The target is LPP20 lipoprotein.

Target sequence: MKKMLYWTGVLTLTILFASCSSSRKASKSTPVTPGEIEVTIPLGGPEYQSDAEYWRAVQTGTSKDMSMAKKVAMQNARQDLAATVQHEVKAVIENYGQNAAVGAKNENEALYQEMARTVINQQMNGVELVGEKLFRLEDGSYRYHVCLQMSRESLGAGLSDALSNDDRLKLEFDKAQFKKVFDEEMARFAEQK

Starting nanobody (VHH), numbered sequentially along the chain: QVQLVESGGGSVQAGGSLRLSCAASGKVGIILKAGWFRQAPGKEREGVAALRNVDGKTYYADSVKGRFTVSLDNAKNTVYLQMNSLKPEDTALYYCAATEFVRGLRGIFEGFDYWGQGTQVTVSA

The two are predicted to dock like this:
């Protein structure tokens, strides 16, 4: 009984009768200013946003069939996640290329960017589904919400591995400098939230 | 809030059948996952059967596979456990569990938000 109550007591859905008992729950519905009511957003808590360890994307899909709604939501979340990761990795490669050791206009930058896109696409097979919520709409269709995540460390390692082993790049590629730039840029992007 | 209320428990002879029901009431959205657990005296609670609503896939403990069937009626928000070929070792307090929200990387018998109070099943030799 205590194990069951402990798990249910951690979940934010029961907060209406008791004080907050979970650090990972969605925000409580407590008015901050008279005349305001805080609205809970599905998959809206900080655990569903990008942070220092993970990229995260929350997306939806709508269909009259539950399985199809999930497929659409998953596809939309993968696309959103990939676009964000590609944007941030593009900045990493640009900043890496601008260091004095590499020069401002590297003839190989296009190759670095193409290889990064390949690694990102391959890593999309390893994204994790970490949140799901489903709603039924008035017209009888379903709206599925999902949150996907990808590890920043895993992608950084995959990029370093691919670049350091490419016959065209391995002699010029500075793995330690790339890791430094990657880590700095990831910290900057995680704080922009 | 969602409340789960089990029914259908009772006493039956070995080889008999029982059908447990679990009605979800209150502000019920769509149940994403539902399951049945049991706890015999002196034992830890164990997962018995679970159902993933989106594709209807079912999962069973080895001890009940082929004898128990879990199902969900989405229109009634009611979870069922059909128990056939009952054995004395099936004697336990049976709990219904459900969630409308899946979080993190969890096994099929983990991450349930709502639990019922339990219904007793007693199987005599």
């Amino acid at each position: 009984m205590k194990k069951m109550l402990y798990w249910t007591g951690v979940l934010t859905l029961t907060i209406l009768f008791a004080s907050c008992s979970s650090s990972r729950k969605a925000s409580k519905s407590t008015p901050v200013t008279p005349g305001e009511i805080e609205v809970t957003i599905p998959l809206g808590g900080p655990e569903y946003q990008s942070d220092a360890e993970y990229w995260r994307a929350v997306q939806t899909g709508t269909s009259k069939d539950m399985s199809m709604a999930k497929k659409v939501a998953m596809q939309n979340a993968r696309q959103d996640l990939a676009a964000t990761v590609q944007h941030e990795v593009k900045a990493v490669i640009e900043n890496y290329g601008q260091n004095a050791a590499v020069g401002a206009k590297n003839e190989n930058e296009a190759l670095y960017q193409e290889m990064a896109r390949t690694v990102i696409n391959q890593q999309m097979n390893g994204v994790e589904l970490v949140g799901e919520k489903l709603f039924r709409l008035e017209d009888g269709s379903y709206r599925y919400h999902v949150c996907l995540q990808m590890s920043r460390e895993s992608l950084g390692a995959g990029l370093s591995d691919a670049l350091s082993n490419d016959d065209r790049l391995k002699l010029e590629f500075d793995k330690a400098q790339f890791k430094k730039v990657f880590d700095e840029e990831m910290a900057r992007f995680a704080e922009q939230k | 809030q969602v409340q789960l209320v089990e029914s259908g428990g009772g006493s039956v002879q070995a080889g008999g059948s029982l059908r447990l029901s679990c009605a979800a009431s209150g502000k019920v959205g769509i149940i994403l996952k539902a399951g049945w657990f049991r706890q015999a005296p002196g034992k830890e609670r164990e997962g018995v059967a679970a159902l993933r609503n989106v594709d209807g896939k079912t999962y069973y403990a080895d001890s009940v596979k082929g004898r128990f069937t879990v199902s969900l009626d989405n229109a009634k928000n009611t979870v069922y456990l059909q128990m056939n070929s009952l054995k004395p070792e099936d004697t336990a307090l049976y709990y219904c569990a459900a969630t409308e929200f899946v979080r993190g990387l969890r096994g099929i018998f983990e991450g349930f938000d709502y639990w019922g109070q339990g219904t007793q099943v007693t199987v005599s030799a």

All structures and effects on binding described here are computational predictions, not measurements.

## Mutant 1: L32I and V102T

With L32I in CDR1 and V102T in CDR3, the binder's predicted hold on the target loosens. Isoleucine moves the side-chain branch closer to the backbone, and threonine replaces a methyl group with a hydroxyl. Neither the starting design nor the mutant is placed reliably on the target, so contacts cannot explain the decline. The starting design remains the baseline.

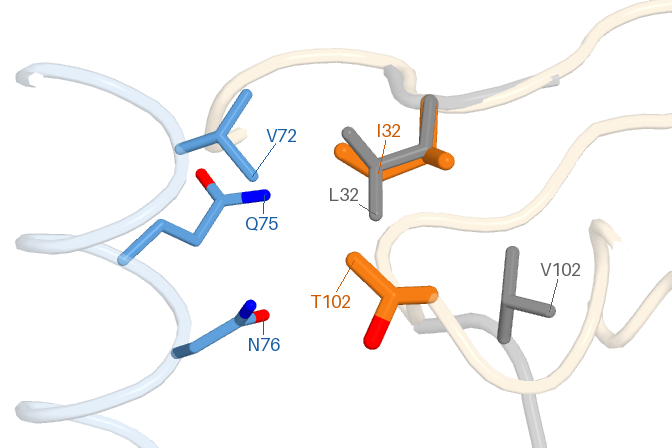
L32I and V102T near target V72, Q75 and N76, with the old binder laid onto the new pose (old side chains gray, new ones orange, target residues blue). These views use one predicted model apiece and draw its polar contacts as dashes; only those that persist from model to model count as bonds in the text.

## Mutant 2: L32R and V102K

Carrying L32R and V102K, the modelled complex appears less stable than the baseline. The same two positions now trade aliphatic side chains for long, positively charged ones. The binding mode is still uncertain, and the loss cannot be assigned to a contact or to either substitution. Neither is kept.

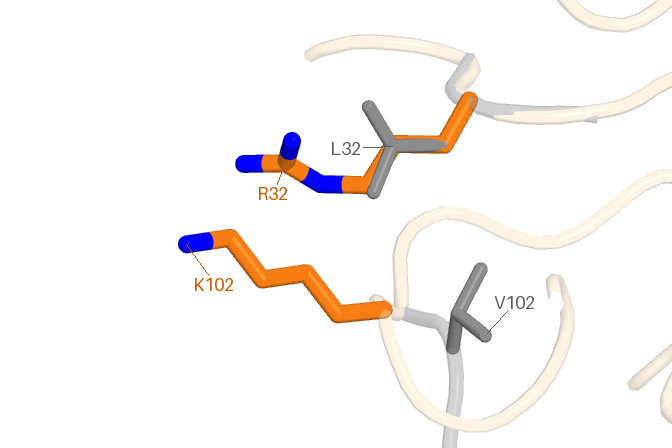
L32R and V102K, with the old binder laid onto the new pose and no target residue near enough to be drawn.

## Mutant 3: I30V

The computed effect of I30V, in CDR1, is favorable for binding. Removing a single methylene group takes the binder from an uncertain placement to a defined one, in which its V30 rests against L134, F135 and R136 on a target strand. Valine plausibly fits this partly hydrophobic surface more easily than the longer isoleucine, although there are no dependable I30 contacts for comparison. The I30V mutant becomes the baseline.

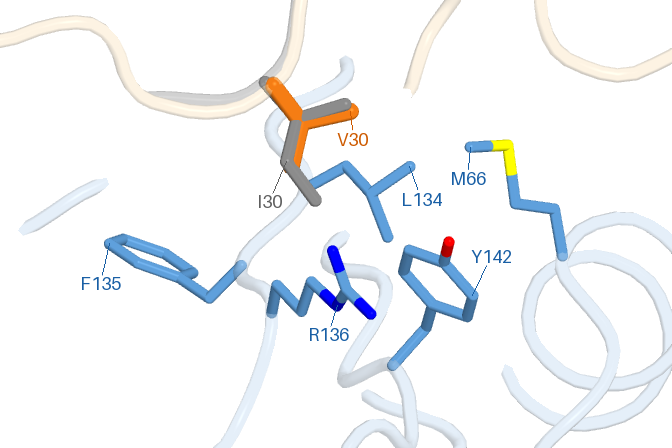
I30V with target M66, L134, F135, R136 and Y142.

## Mutant 4: V54M and V102R

Compared with the baseline, V54M in CDR2 and V102R in CDR3 produce much looser predicted binding. Before the change, binder V54 sits against target M66, K70 and Y144, and its backbone hydrogen-bonds to S67 in a target helix. Binder V102 lies against target E132 and shares a backbone-to-backbone hydrogen bond with it.

The mutant no longer settles into a defined position. Both substitutions replace a compact side chain with a long, flexible one, which may crowd these sites, but their effects are not separated. The baseline is unchanged.

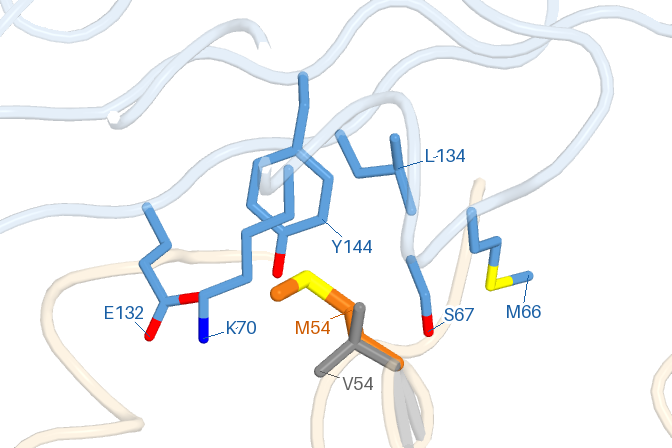
V54M, with the mutant laid onto the earlier design's pose, beside target M66, S67, K70 and Y144.

## Mutant 5: D55N and G104D

The mutant with D55N in CDR2 and G104D in CDR3 is expected to be a much worse binder. In the baseline, binder D55 only grazes target S67, while the backbone of binder G104 hydrogen-bonds to that of target V130. After substitution, the binder's placement becomes unreliable.

Glycine allows a close approach and backbone angles that other residues disfavor, so aspartate may disturb how CDR3 meets the strand. Losing the charge at position 55 could also contribute. Both substitutions are dropped.

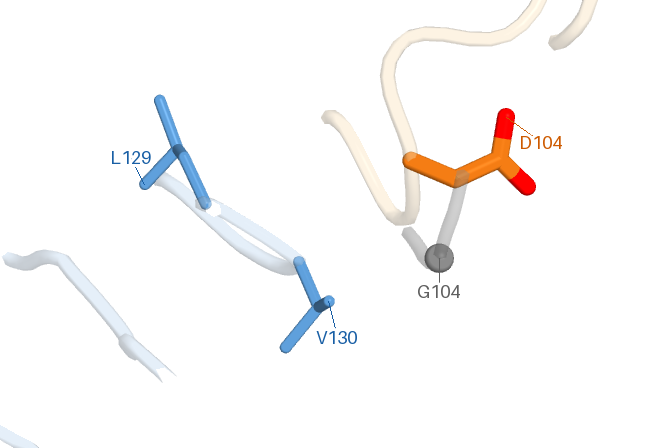
G104D with target L129 and V130.

## Mutant 6: G29D and V102L

The predicted outcome of G29D and V102L for engagement of the target is an improvement. In CDR1, G29 has no consistent contact, whereas D29 forms a salt bridge with target K133 and leans on target F135. Binder L102 retains valine's packing and backbone hydrogen bond with target E132. Elsewhere, binder V30 loses contact with target R136, and binder V54 with target M66.

Pairing a carboxylate with the lysine is a plausible source of the gain, but this mutant cannot distinguish it from an effect of leucine. Both substitutions join I30V in the baseline.

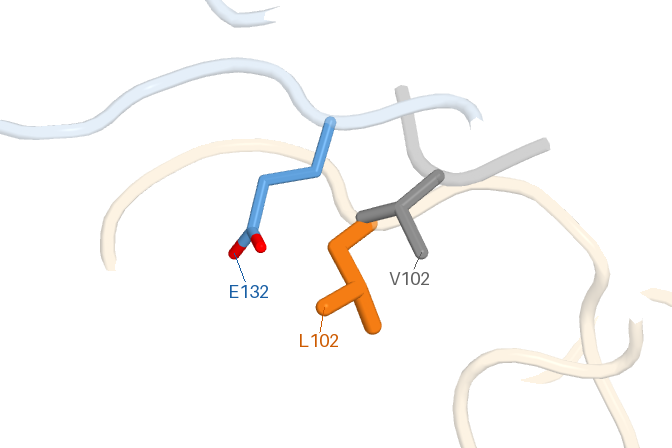
V102L with target E132.

## Mutant 7: D29H and F101Q

With D29H and F101Q, the modelled hold on the target loosens sharply. H29 still touches target F135 but lacks the salt bridge to K133. In CDR3, F101 lies against target L43, Y48, E132 and K133. Q101 keeps the L43 contact and hydrogen-bonds to Y48, but no longer reaches the strand residues.

Both substitutions thus remove an interaction with K133, which may account for the size of the loss. Binder V30 and V54 recover their contacts with target R136 and M66, respectively, without compensating. The baseline stands.

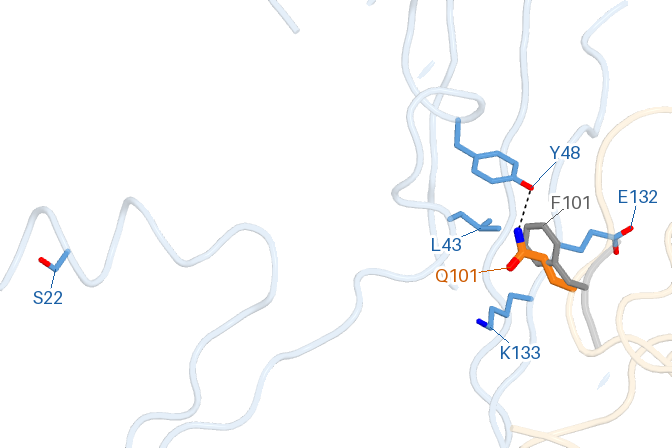
F101Q with target S22, L43, Y48, E132 and K133.

## Mutant 8: L32F and R103I

Carrying L32F and R103I, the computed complex appears far less stable than the baseline. Binder L32 normally lies along target E132, K133 and L134, while R103 in CDR3 only brushes target S22, Y48 and V130. The mutant has no well-defined binding mode.

A rigid aromatic ring may be too bulky for the space that leucine occupies. Arginine could also matter through its charge or the shape of the loop, despite its light contacts. Neither substitution is retained.

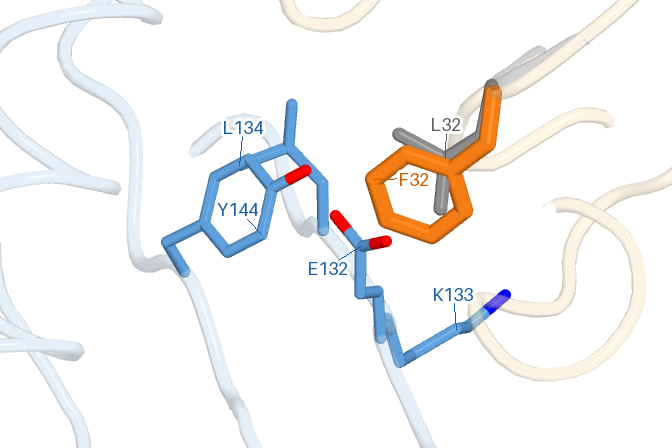
L32F, with the mutant laid onto the earlier design's pose, beside target E132, K133, L134 and Y144.

## Mutant 9: L102Y

The predicted effect of L102Y is strongly unfavorable for binding. Binder L102 meets target E132 through both packing and a backbone hydrogen bond, and with tyrosine there the binder can no longer be placed with confidence. Since this substitution comes alone, the loss belongs to position 102. A likely reason is that the large phenolic ring is hard to accommodate while the backbones remain paired. The baseline keeps leucine.

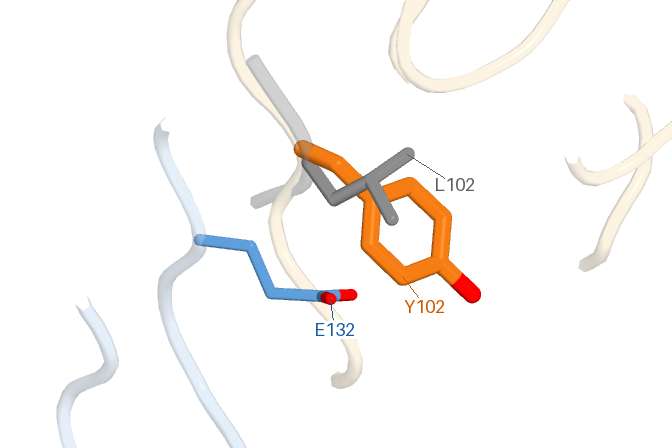
L102Y with target E132.

## Mutant 10: R52K and F101I

Relative to the baseline, R52K in CDR2 and F101I in CDR3 produce tighter predicted binding. Neither arginine nor lysine at position 52 makes a lasting target contact. Where F101 lies against target L43, Y48, E132 and K133, the smaller I101 only skims Y48, E132 and K133.

Other contacts change as well. Binder V30 gains target R136 and Y142, and binder V54 regains target M66, while the backbone hydrogen bond from binder G104 to target V130 disappears. Less bulk at position 101 may let CDR1 and CDR2 seat more closely, although an indirect effect of R52K cannot be excluded. The baseline now carries G29D, I30V, R52K, F101I and V102L.

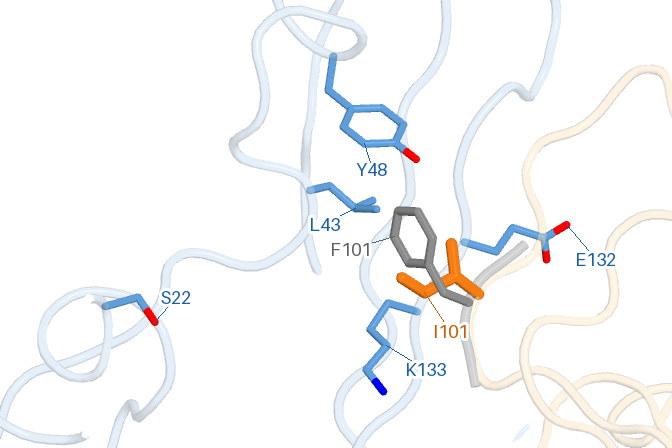
F101I with target S22, L43, Y48, E132 and K133.

## Mutant 11: N53I and R103L

N53I in CDR2 together with R103L in CDR3 is expected to give a much poorer binder. Both original residues are peripheral, with N53 just reaching target M66 and R103 lightly touching target Y48 and V130. Making them hydrophobic nevertheless leaves the binder without a reliable position.

Such light contacts do not explain so large a loss. Both mutants that replace R103 with an aliphatic residue fare badly, which hints at a role for arginine, but each includes another substitution. The baseline is retained.

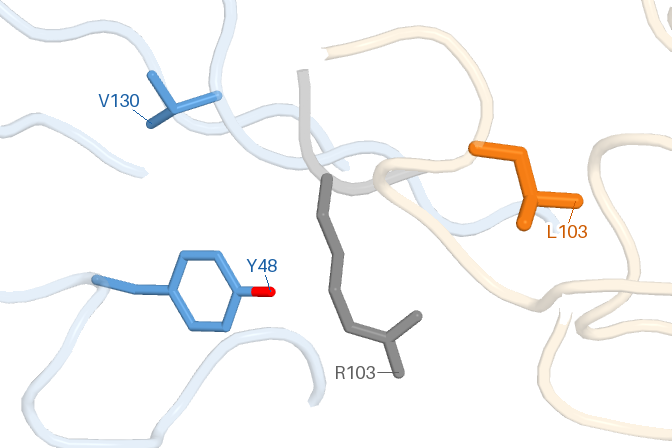
R103L, with the mutant laid onto the earlier design's pose, beside target Y48 and V130.

## Mutant 12: L102V

For engagement of the target, the computed outcome of L102V is a large loss. This return to the starting residue preserves both the packing and the backbone hydrogen bond with target E132, so the contacts do not account for the difference.

The mutant does isolate the advantage of leucine over valine in this background, suggesting that V102L contributes to the gain in mutant 6. Taken with L102Y, it points to a preference for an aliphatic side chain of intermediate size. L102 stays in the baseline.

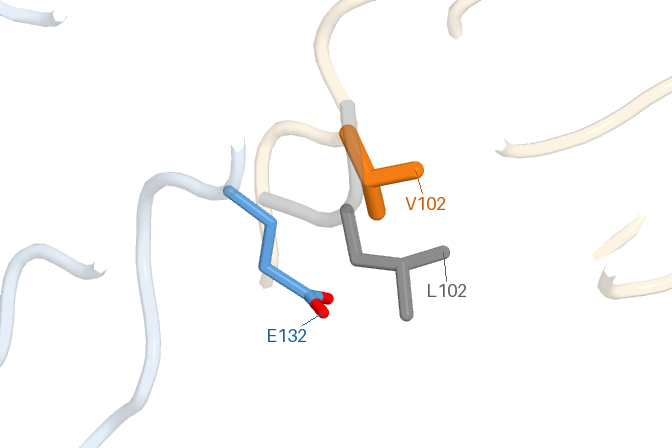
L102V with target E132.

## Mutant 13: V30F and L102V

With V30F and L102V, the binder's predicted hold weakens greatly. Binder V30 nestles against target L134, F135, R136 and Y142. F30 keeps L134 and Y142 and reaches target M66, but gives up F135 and R136. The binder shifts on the target, and its V54 no longer packs against target S67, while V102 keeps the contacts with target E132.

The shift suggests that phenylalanine is too large for the original seating. However, L102V alone already causes a large loss, so the cost of V30F is uncertain. Neither is carried forward.

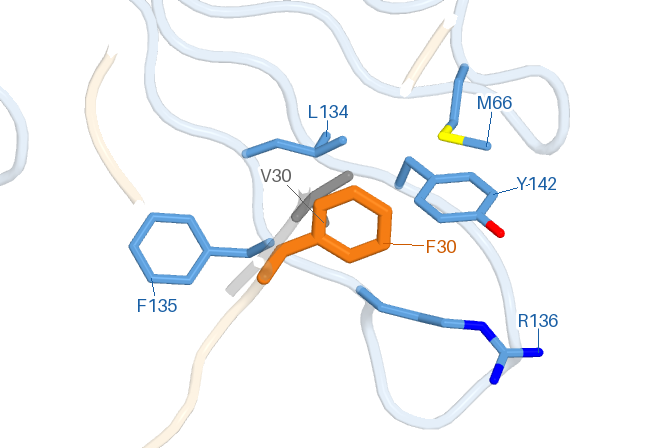
V30F with target M66, L134, F135, R136 and Y142.

## Mutant 14: V30A and L102V

Carrying V30A and L102V, the modelled complex appears much less stable than the baseline. A30 touches only target L134, leaving the F135, R136 and Y142 contacts unmade, and V102 again holds target E132. Binder L32 gains contact with target Y144, and binder G104 recovers its backbone hydrogen bond to target V130.

Alanine seems too short to span the patch that valine covers, though the accompanying L102V obscures its own effect. The added contacts do not rescue the mutant, and the baseline remains.

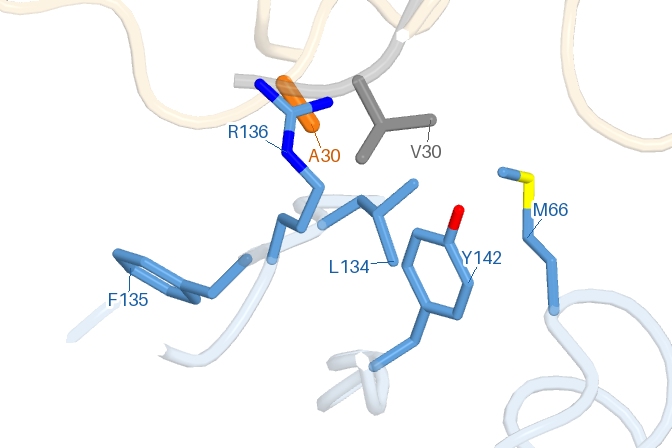
V30A with target M66, L134, F135, R136 and Y142.

## Mutant 15: D29H

The computed effect of D29H alone is unfavorable for binding. Histidine stays against target F135 but loses aspartate's packing and salt bridge with target K133. Binder E100 also loses its salt bridge to K133, binder V30 parts from target Y142, and binder V54 stops packing against target S67. A new contact between binder I101 and K133 does not offset these changes.

A mostly neutral histidine appears to be a poor replacement for a carboxylate beside this lysine. The decline is milder than in mutant 7, suggesting that F101Q adds to the loss there, although the baselines differ. D29 is kept.

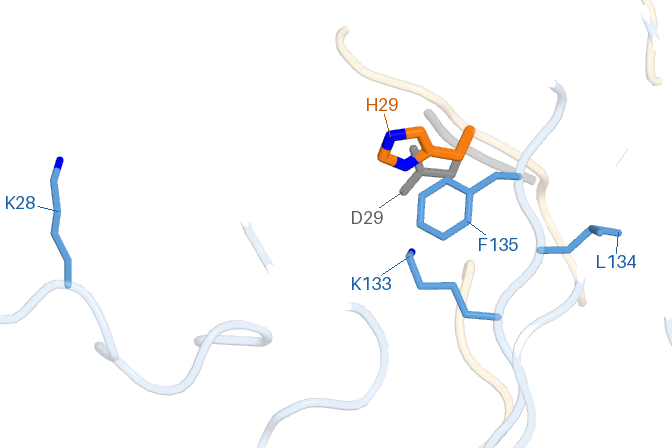
D29H with target K28, K133, L134 and F135.

## What the predictions favor

The best design is mutant 10, which carries G29D, I30V, R52K, F101I and V102L. It has a confidently modelled interface and is predicted to bind far better than the starting nanobody.

Final sequence: QVQLVESGGGSVQAGGSLRLSCAASGKVDVILKAGWFRQAPGKEREGVAALKNVDGKTYYADSVKGRFTVSLDNAKNTVYLQMNSLKPEDTALYYCAATEILRGLRGIFEGFDYWGQGTQVTVSA

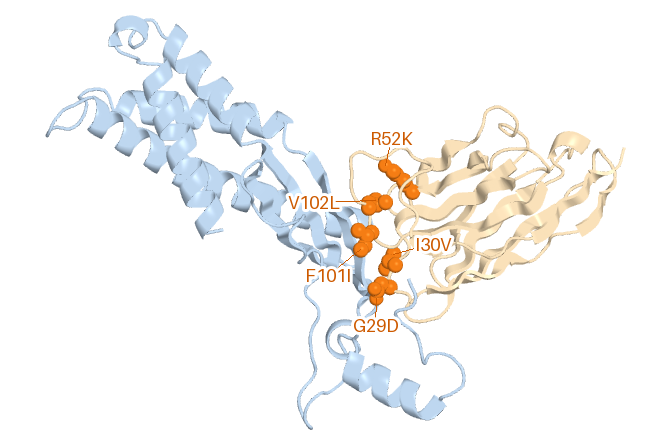
The final complex, with the target pale blue, the binder pale orange and the side chains that differ from the start as orange spheres.

The predictions favor a binder centered on the target strand from E132 to R136. Target K133 is best matched by acidic side chains, supplied by binder D29 and E100, of which only D29 is tested by substitution. Binder position 30 suits a compact valine against target L134, F135, R136 and Y142. Position 102 favors leucine, with its backbone hydrogen-bonded to target E132. Binder L32 along the strand and V54 against target M66, S67 and Y144 complete the interface with modest aliphatic side chains. Binder K52 and I101 are favored as a pair, despite little direct contact.

The clearest choices to avoid are histidine at position 29, isoleucine at 30, and valine or tyrosine at 102, each supported by a single substitution. Evidence from paired substitutions is less certain, but cautions against bulkier residues at 32 and 54, glutamine at 101, aliphatic residues at 53 and 103, and D55N with G104D. Overall, the modelled target favors closely sized aliphatic side chains along its strand and negative charge beside K133.